# Replacements in a nanobody against a bacterial GIY-YIG nuclease family protein

The surface addressed here poses a mixed chemical problem. Its helices display positively charged side chains beside an aromatic ring and a greasy patch, and polar loops border both. A binder has to cover the nonpolar part without placing the wrong charge near the basic part, and a nanobody must do this with three short loops (CDR1, CDR2 and CDR3) and a little framework.

The target is a GIY-YIG nuclease family protein from Bacteria, and the sequence shown may be one domain of it. No laboratory measurements enter this account: structures and binding outcomes alike are computed.

Target sequence: MSSSTPARTRAEQKRQYREQPRQAGIYLIRNTVSGKLLLGSSMNLHGPLNRHRFMLSIGAHPNRALQDDWRRLGPDAFEFTVAEVVTPQDEEAGPHEDELWLLEQVWIERTSPFGERGYNLHPRIRDA

Starting nanobody: EVQLVESGGGLVQAGGSLRLSCVASGIITDENLMAWYRQPPGNERDWVATIYGGGTYYADSVKGRFTVSRDNAKNTLYLQMNSLEPEDTATYYCWDFDREIWGQGTLVTVSS

Residues are numbered sequentially along each chain as shown, not by an antibody scheme. On the target, the helices contribute Arg10, Gln13, Lys14, Tyr17, Gly47, Asn50, Arg51, Phe54, Met55 and Ile58, while the loops contribute Asn44, His46, Ala60, His61 and Pro62. The starting nanobody cannot be placed on this surface with confidence, so its own contacts are unknown. Each step below changes the parent, meaning the best design up to that point.

## Step 1: T50R

Position 50 lies in CDR2, and the replacement exchanges a small, polar threonine for a long, positively charged arginine. The variant comes out behind in the prediction, and the parent is kept. Neither Thr50 nor Arg50 has a reliably modelled position against the target, so the contacts cannot explain the result.

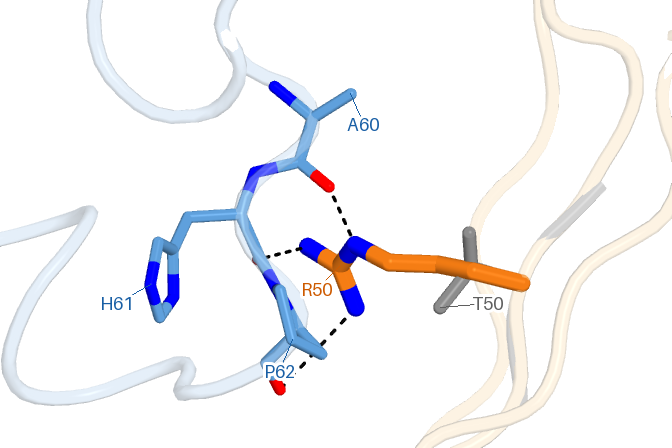
Close-up of T50R, with the old side chain gray, the new one orange and the target's Ala60, His61 and Pro62 blue, the old binder being laid onto the new pose. Here and below, any dashes link polar atoms that lie close in one sampled model; the text counts only contacts that most of the models share.

## Step 2: L33Y + F97L

Two loops change together: in CDR1 a leucine becomes a larger, hydroxyl-bearing tyrosine, and in CDR3 a phenylalanine becomes a smaller, non-aromatic leucine. The pair is inferior by the score, and the parent stays. Again neither version is placed dependably, so no contact accounts for the drop, and the two replacements cannot be judged separately.

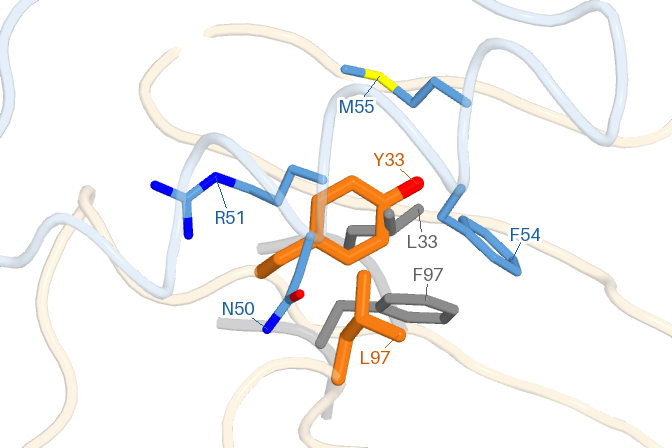
Close-up of L33Y and F97L, with the target's Asn50, Arg51, Phe54 and Met55 drawn.

## Step 3: N32I + F97Q

Here CDR1 exchanges a polar asparagine for a nonpolar isoleucine at position 32, while CDR3 exchanges the phenylalanine at position 97 for a polar glutamine. Predicted binding is improved, and the double variant becomes the parent.

The complex can now be modelled with confidence. Ile32 rests against the target's Tyr17. The Gln97 side chain hydrogen-bonds to the backbone of Gly47 and to Arg51, and also lies against Arg51. A plausible reading is that each side chain matches its neighbor, nonpolar beside an aromatic ring and polar beside a charged residue. The step does not show how much either one contributes.

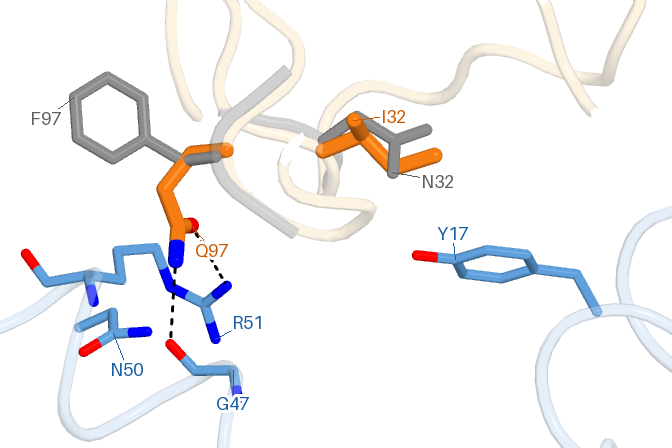
Close-up of N32I and F97Q, with the target's Tyr17, Gly47, Asn50 and Arg51 drawn and the old binder laid onto the new pose.

## Step 4: L33G

Position 33 in CDR1 loses its whole side chain when leucine becomes glycine. This is computed to be strongly unfavorable, and the parent is retained. In the parent, Leu33 sits against the target's Arg51, Phe54 and Met55; the glycine variant has no dependable pose. The likely cause is the loss of nonpolar contact with Phe54 and Met55, which glycine has no side chain to replace.

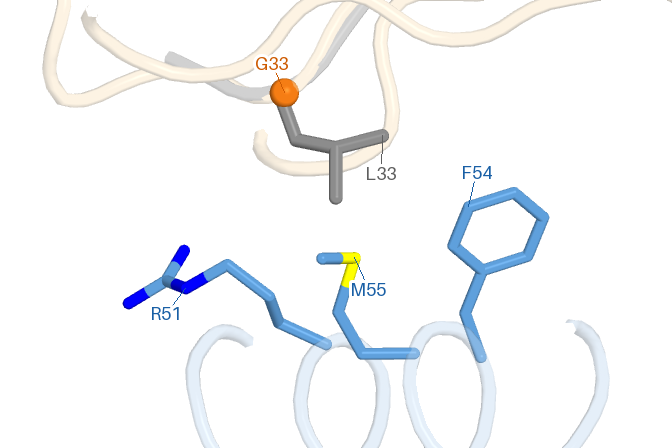
Close-up of L33G, with the target's Arg51, Phe54 and Met55 drawn and the variant laid onto the earlier design's pose.

## Step 5: A35L + R99Y

Alanine 35, at the end of CDR1, becomes the bulkier leucine, and arginine 99 in CDR3 becomes tyrosine, trading a positive charge for an aromatic ring. Predicted binding is greatly reduced, so the parent carries on.

Before the change, Ala35 makes only marginal contact with the target's Phe54, while Arg99 lies along Tyr17. Afterward the binder is no longer placed reliably. Added bulk at 35 and the lost charge at 99 are both possible causes, and nothing here separates them.

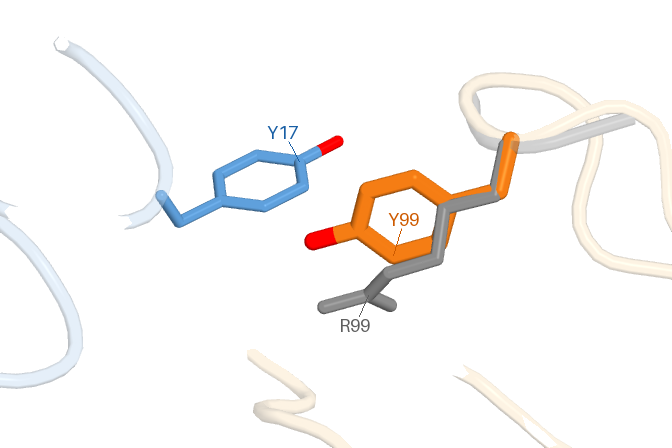
Close-up of R99Y, with the target's Tyr17 drawn and the variant laid onto the earlier design's pose.

## Step 6: R99I + E100L

Two neighboring charged residues in CDR3 become nonpolar: arginine 99 to isoleucine and glutamate 100 to leucine. The variant falls far behind in the prediction, leaving the parent in place.

In the parent, Arg99 contacts the target's Tyr17, and Glu100 hydrogen-bonds to His46 and Asn50 while also touching His46. Leucine cannot form side-chain hydrogen bonds, which probably contributes to the loss. The share due to position 99 remains unknown.

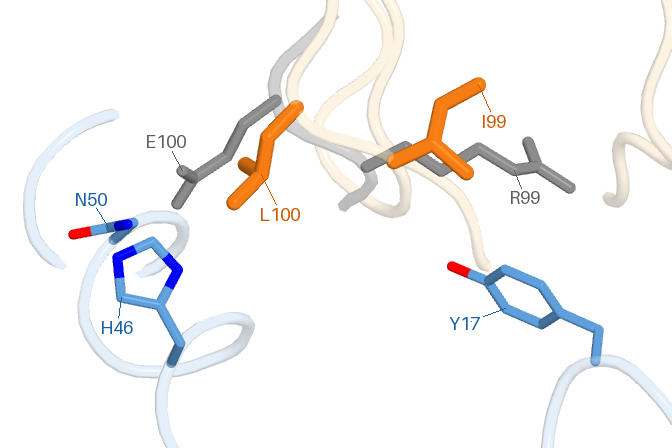
Close-up of R99I and E100L, with the target's Tyr17, His46 and Asn50 drawn and the variant laid onto the earlier design's pose.

## Step 7: I28Y

At position 28 in CDR1, isoleucine gives way to the larger, aromatic tyrosine. The replacement is far inferior by the score, and the parent does not change. The only contact listed for Ile28 is a hydrogen bond from its backbone to the target's Arg10. Tyrosine has the same backbone, so the contacts do not explain why the modelled complex loses its confident placement.

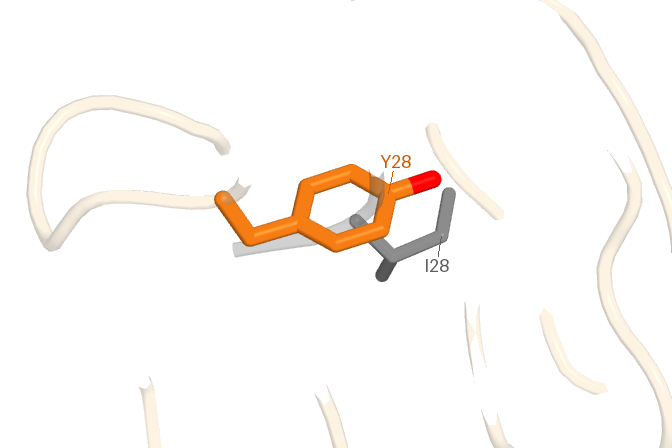
Close-up of I28Y, with no target residue close enough to be drawn.

## Step 8: I32N

This replacement returns position 32 in CDR1 to asparagine while Gln97 stays in place. It is computed to be highly unfavorable, so the parent keeps Ile32. The isoleucine's contact with the target's Tyr17 disappears along with the reliable pose. Asparagine is more polar and probably a poorer partner for the aromatic ring. The step also isolates one half of N32I + F97Q: with Gln97 present, the predicted interface still depends on Ile32.

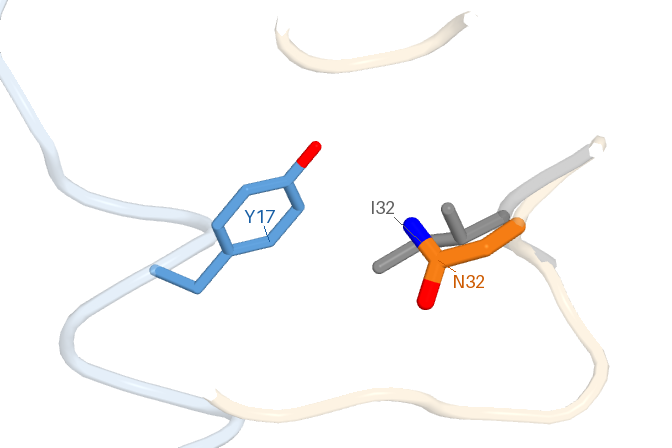
Close-up of I32N, with the target's Tyr17 drawn and the variant laid onto the earlier design's pose.

## Step 9: I27Y

Position 27, at the start of CDR1, changes from isoleucine to tyrosine, gaining an aromatic ring and a hydroxyl. The variant comes out ahead in the prediction and becomes the new parent.

Both side chains lie against the same four target residues: Arg10, Gln13, Lys14 and Tyr17. The one listed gain is elsewhere, where the binder's framework residue Asn75 now hydrogen-bonds to Gln13. Tyrosine's mix of aromatic and polar character probably suits this mixed patch better than a purely nonpolar side chain.

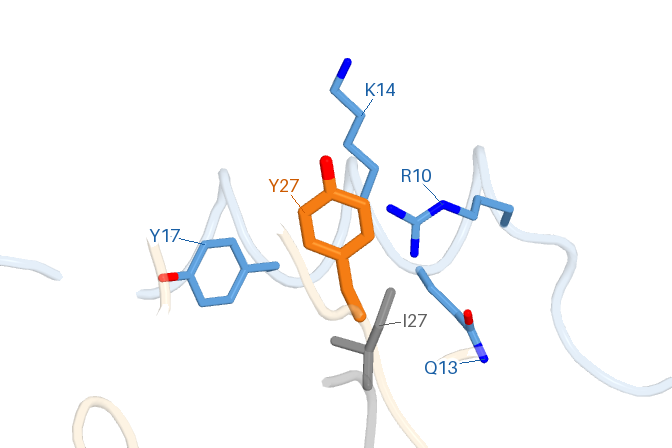
Close-up of I27Y, with the target's Arg10, Gln13, Lys14 and Tyr17 drawn.

## Step 10: Y57D

In CDR2, the large aromatic tyrosine 57 becomes a small, negatively charged aspartate. Predicted binding is sharply reduced, and the parent is unchanged. Tyr57 had covered the target's Met55 and Ala60, and the aspartate variant has no trustworthy pose. A charged side chain next to these nonpolar residues is the likely problem, together with the lost ring.

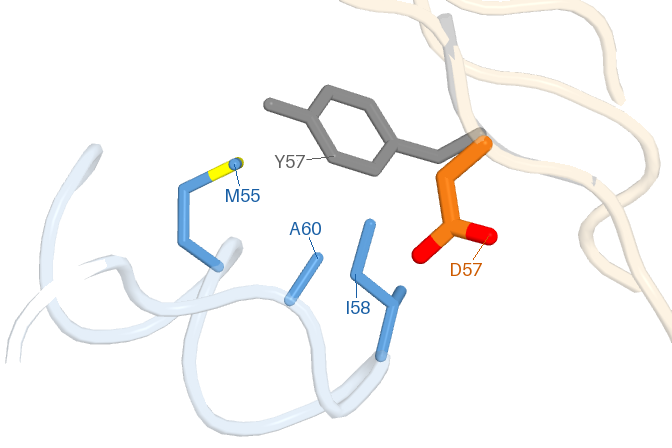
Close-up of Y57D, with the target's Met55, Ile58 and Ala60 drawn and the variant laid onto the earlier design's pose.

## Step 11: Y27K

Position 27 is tested again, with lysine taking the place of the new tyrosine. By the score this is much inferior, and Tyr27 remains in the parent. The tyrosine's contacts with Arg10, Gln13, Lys14 and Tyr17 can no longer be modelled confidently. Lysine puts a positive charge near two basic target residues, so repulsion is a reasonable inference.

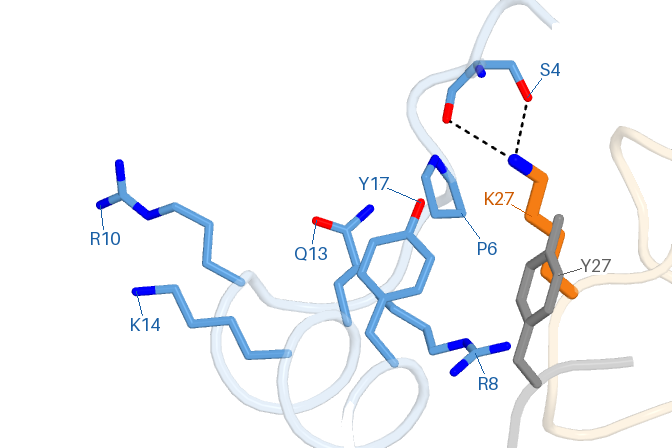
Close-up of Y27K, with the target's Ser4, Pro6, Arg8, Arg10, Gln13, Lys14 and Tyr17 drawn.

## Step 12: Y27R + D98T

Arginine now replaces Tyr27 in CDR1, while in CDR3 the negatively charged aspartate 98 becomes a neutral threonine. The pair is computed to be very unfavorable, and the parent holds.

Tyr27 loses its modelled contacts with the same four residues, and Asp98 loses a hydrogen bond to the target's Tyr17. The arginine may suffer the same charge repulsion as lysine did. Because the two replacements arrive together, the cost of D98T alone is not known.

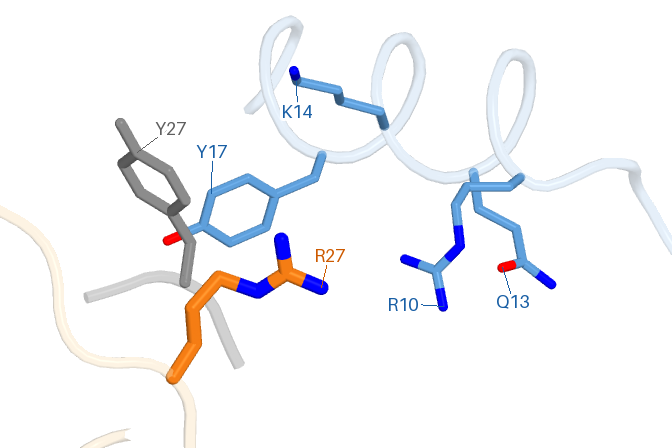
Close-up of Y27R, with the target's Arg10, Gln13, Lys14 and Tyr17 drawn.

## Step 13: T50Y

Position 50 in CDR2 returns, this time changing from threonine to a large aromatic tyrosine. Predicted binding is improved, and the variant is carried forward.

Thr50 touches only the target's Phe54. Tyr50 reaches Phe54, Met55, Ile58 and Ala60, and its side chain hydrogen-bonds to the backbone of Ala60. There are losses elsewhere: Tyr57 leaves Met55, Gln97 gives up its bond to the Gly47 backbone, and Glu100 gives up its bond to His46. The broader nonpolar contact probably outweighs them. It also offers a reason why a charged arginine did poorly here, although that test used an earlier parent.

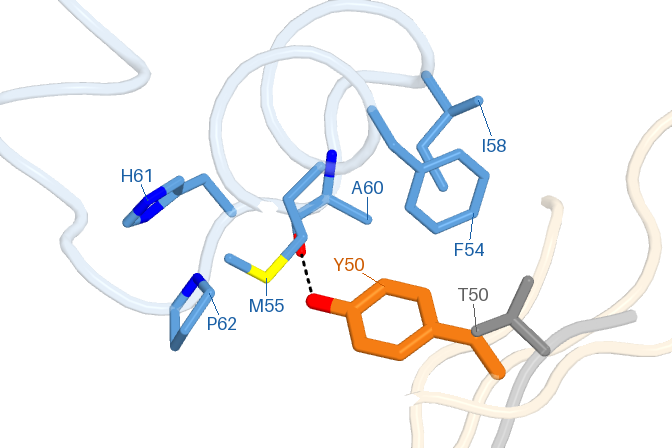
Close-up of T50Y, with the target's Phe54, Met55, Ile58, Ala60, His61 and Pro62 drawn.

## Step 14: I32W

Isoleucine 32 in CDR1 becomes tryptophan, the largest side chain available. The variant is inferior by the score, and the parent keeps its isoleucine. The contacts alone would suggest otherwise: Trp32 still lies against the target's Tyr17 and adds a hydrogen bond to it, while the binder's Asp98 gains a salt bridge with Arg51. They do not explain the result, though the extra bulk may carry a cost that they do not show.

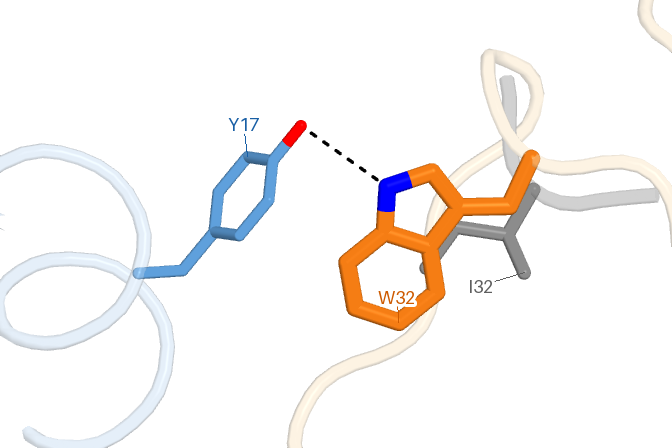
Close-up of I32W, with the target's Tyr17 drawn.

## Step 15: E31Q + Q97E

This pair moves a negative charge from one loop to another: glutamate 31 in CDR1 becomes glutamine, and glutamine 97 in CDR3 becomes glutamate. It lands far behind in the prediction, and the parent stands.

Glu31 had only a slight contact with the target's Arg51, whereas Gln31 makes a backbone hydrogen bond to it. Gln97 had rested on Arg51; Glu97 touches Asn50, Arg51 and Phe54, and its side chain bonds to the Arg51 backbone. These contacts look richer, so they leave the large loss unexplained, and neither replacement can be singled out.

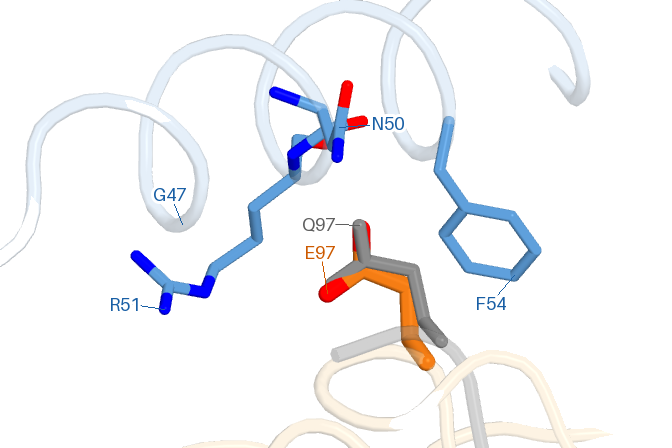
Close-up of Q97E, with the target's Gly47, Asn50, Arg51 and Phe54 drawn.

## Step 16: Y52F

Tyrosine 52 in CDR2 becomes phenylalanine, which keeps the ring and removes the hydroxyl. Predicted binding is essentially unchanged, and the parent is retained. Tyr52 both hydrogen-bonds to the target's Arg51 and lies against it; Phe52 keeps only the second contact. The hydrogen bond therefore seems to add little to the computed result.

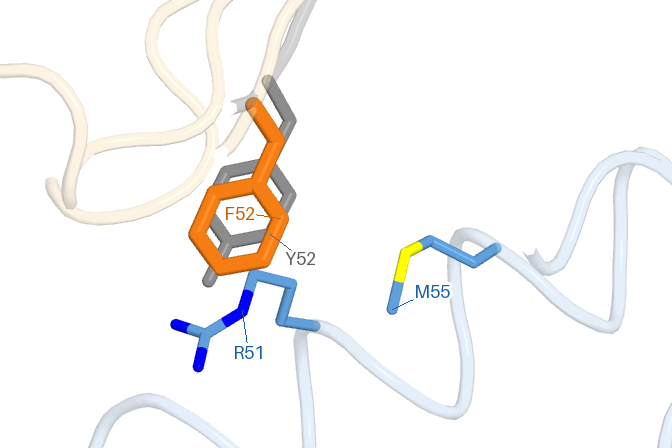
Close-up of Y52F, with the target's Arg51 and Met55 drawn.

## The best design

The overall best is the parent established by T50Y. It differs from the starting nanobody by I27Y, N32I, T50Y and F97Q, is predicted to bind far better, and has a confidently modelled interface.

Final nanobody: EVQLVESGGGLVQAGGSLRLSCVASGYITDEILMAWYRQPPGNERDWVAYIYGGGTYYADSVKGRFTVSRDNAKNTLYLQMNSLEPEDTATYYCWDQDREIWGQGTLVTVSS

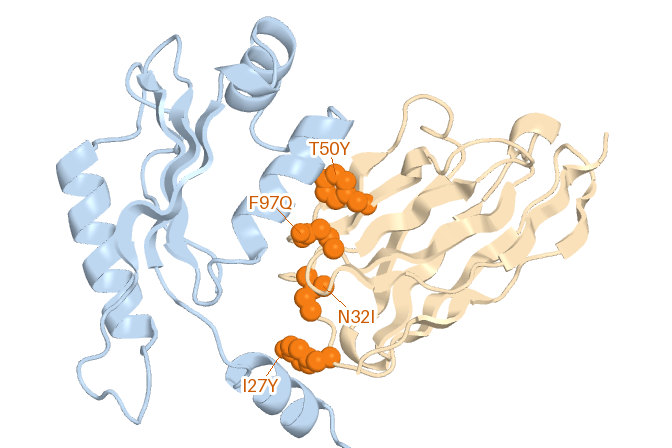
The whole final complex, with the target pale blue, the binder pale orange and the side chains that differ from the start shown as orange spheres.

## What this target wants from a binder

The predictions favor a nonpolar, largely aromatic center. Around the target's Phe54, Met55, Ile58 and Ala60, they favor tyrosine at binder position 50 and leucine at 33, with the framework residues Tyr37 and Trp47 and the CDR3 residue Trp95 adding contacts. Arginine at 50 and glycine at 33 are disfavored. Tyrosine is also preferred to aspartate at 57, where it touches Pro62 in the final model. At 52, beside Arg51, an aromatic ring appears to be enough, with or without the hydroxyl.

Near the target's Arg10, Gln13, Lys14 and Tyr17, position 27 favors tyrosine over isoleucine. Lysine is strongly disfavored there, and the arginine result agrees, though it came with D98T. Position 32, facing Tyr17, favors a mid-sized nonpolar side chain: asparagine does much worse and tryptophan somewhat worse. Isoleucine is favored at 28, for reasons the contacts do not reveal.

The CDR3 lessons are less certain, because every replacement there was made alongside another. The predictions are consistent with keeping Gln97, Asp98, Arg99 and Glu100, a polar and charged set that meets Tyr17, Asn50 and Arg51. They advise caution about making 99 and 100 nonpolar together, or moving the negative charge from 31 to 97. More contacts do not guarantee a better prediction, as both I32W and E31Q + Q97E show.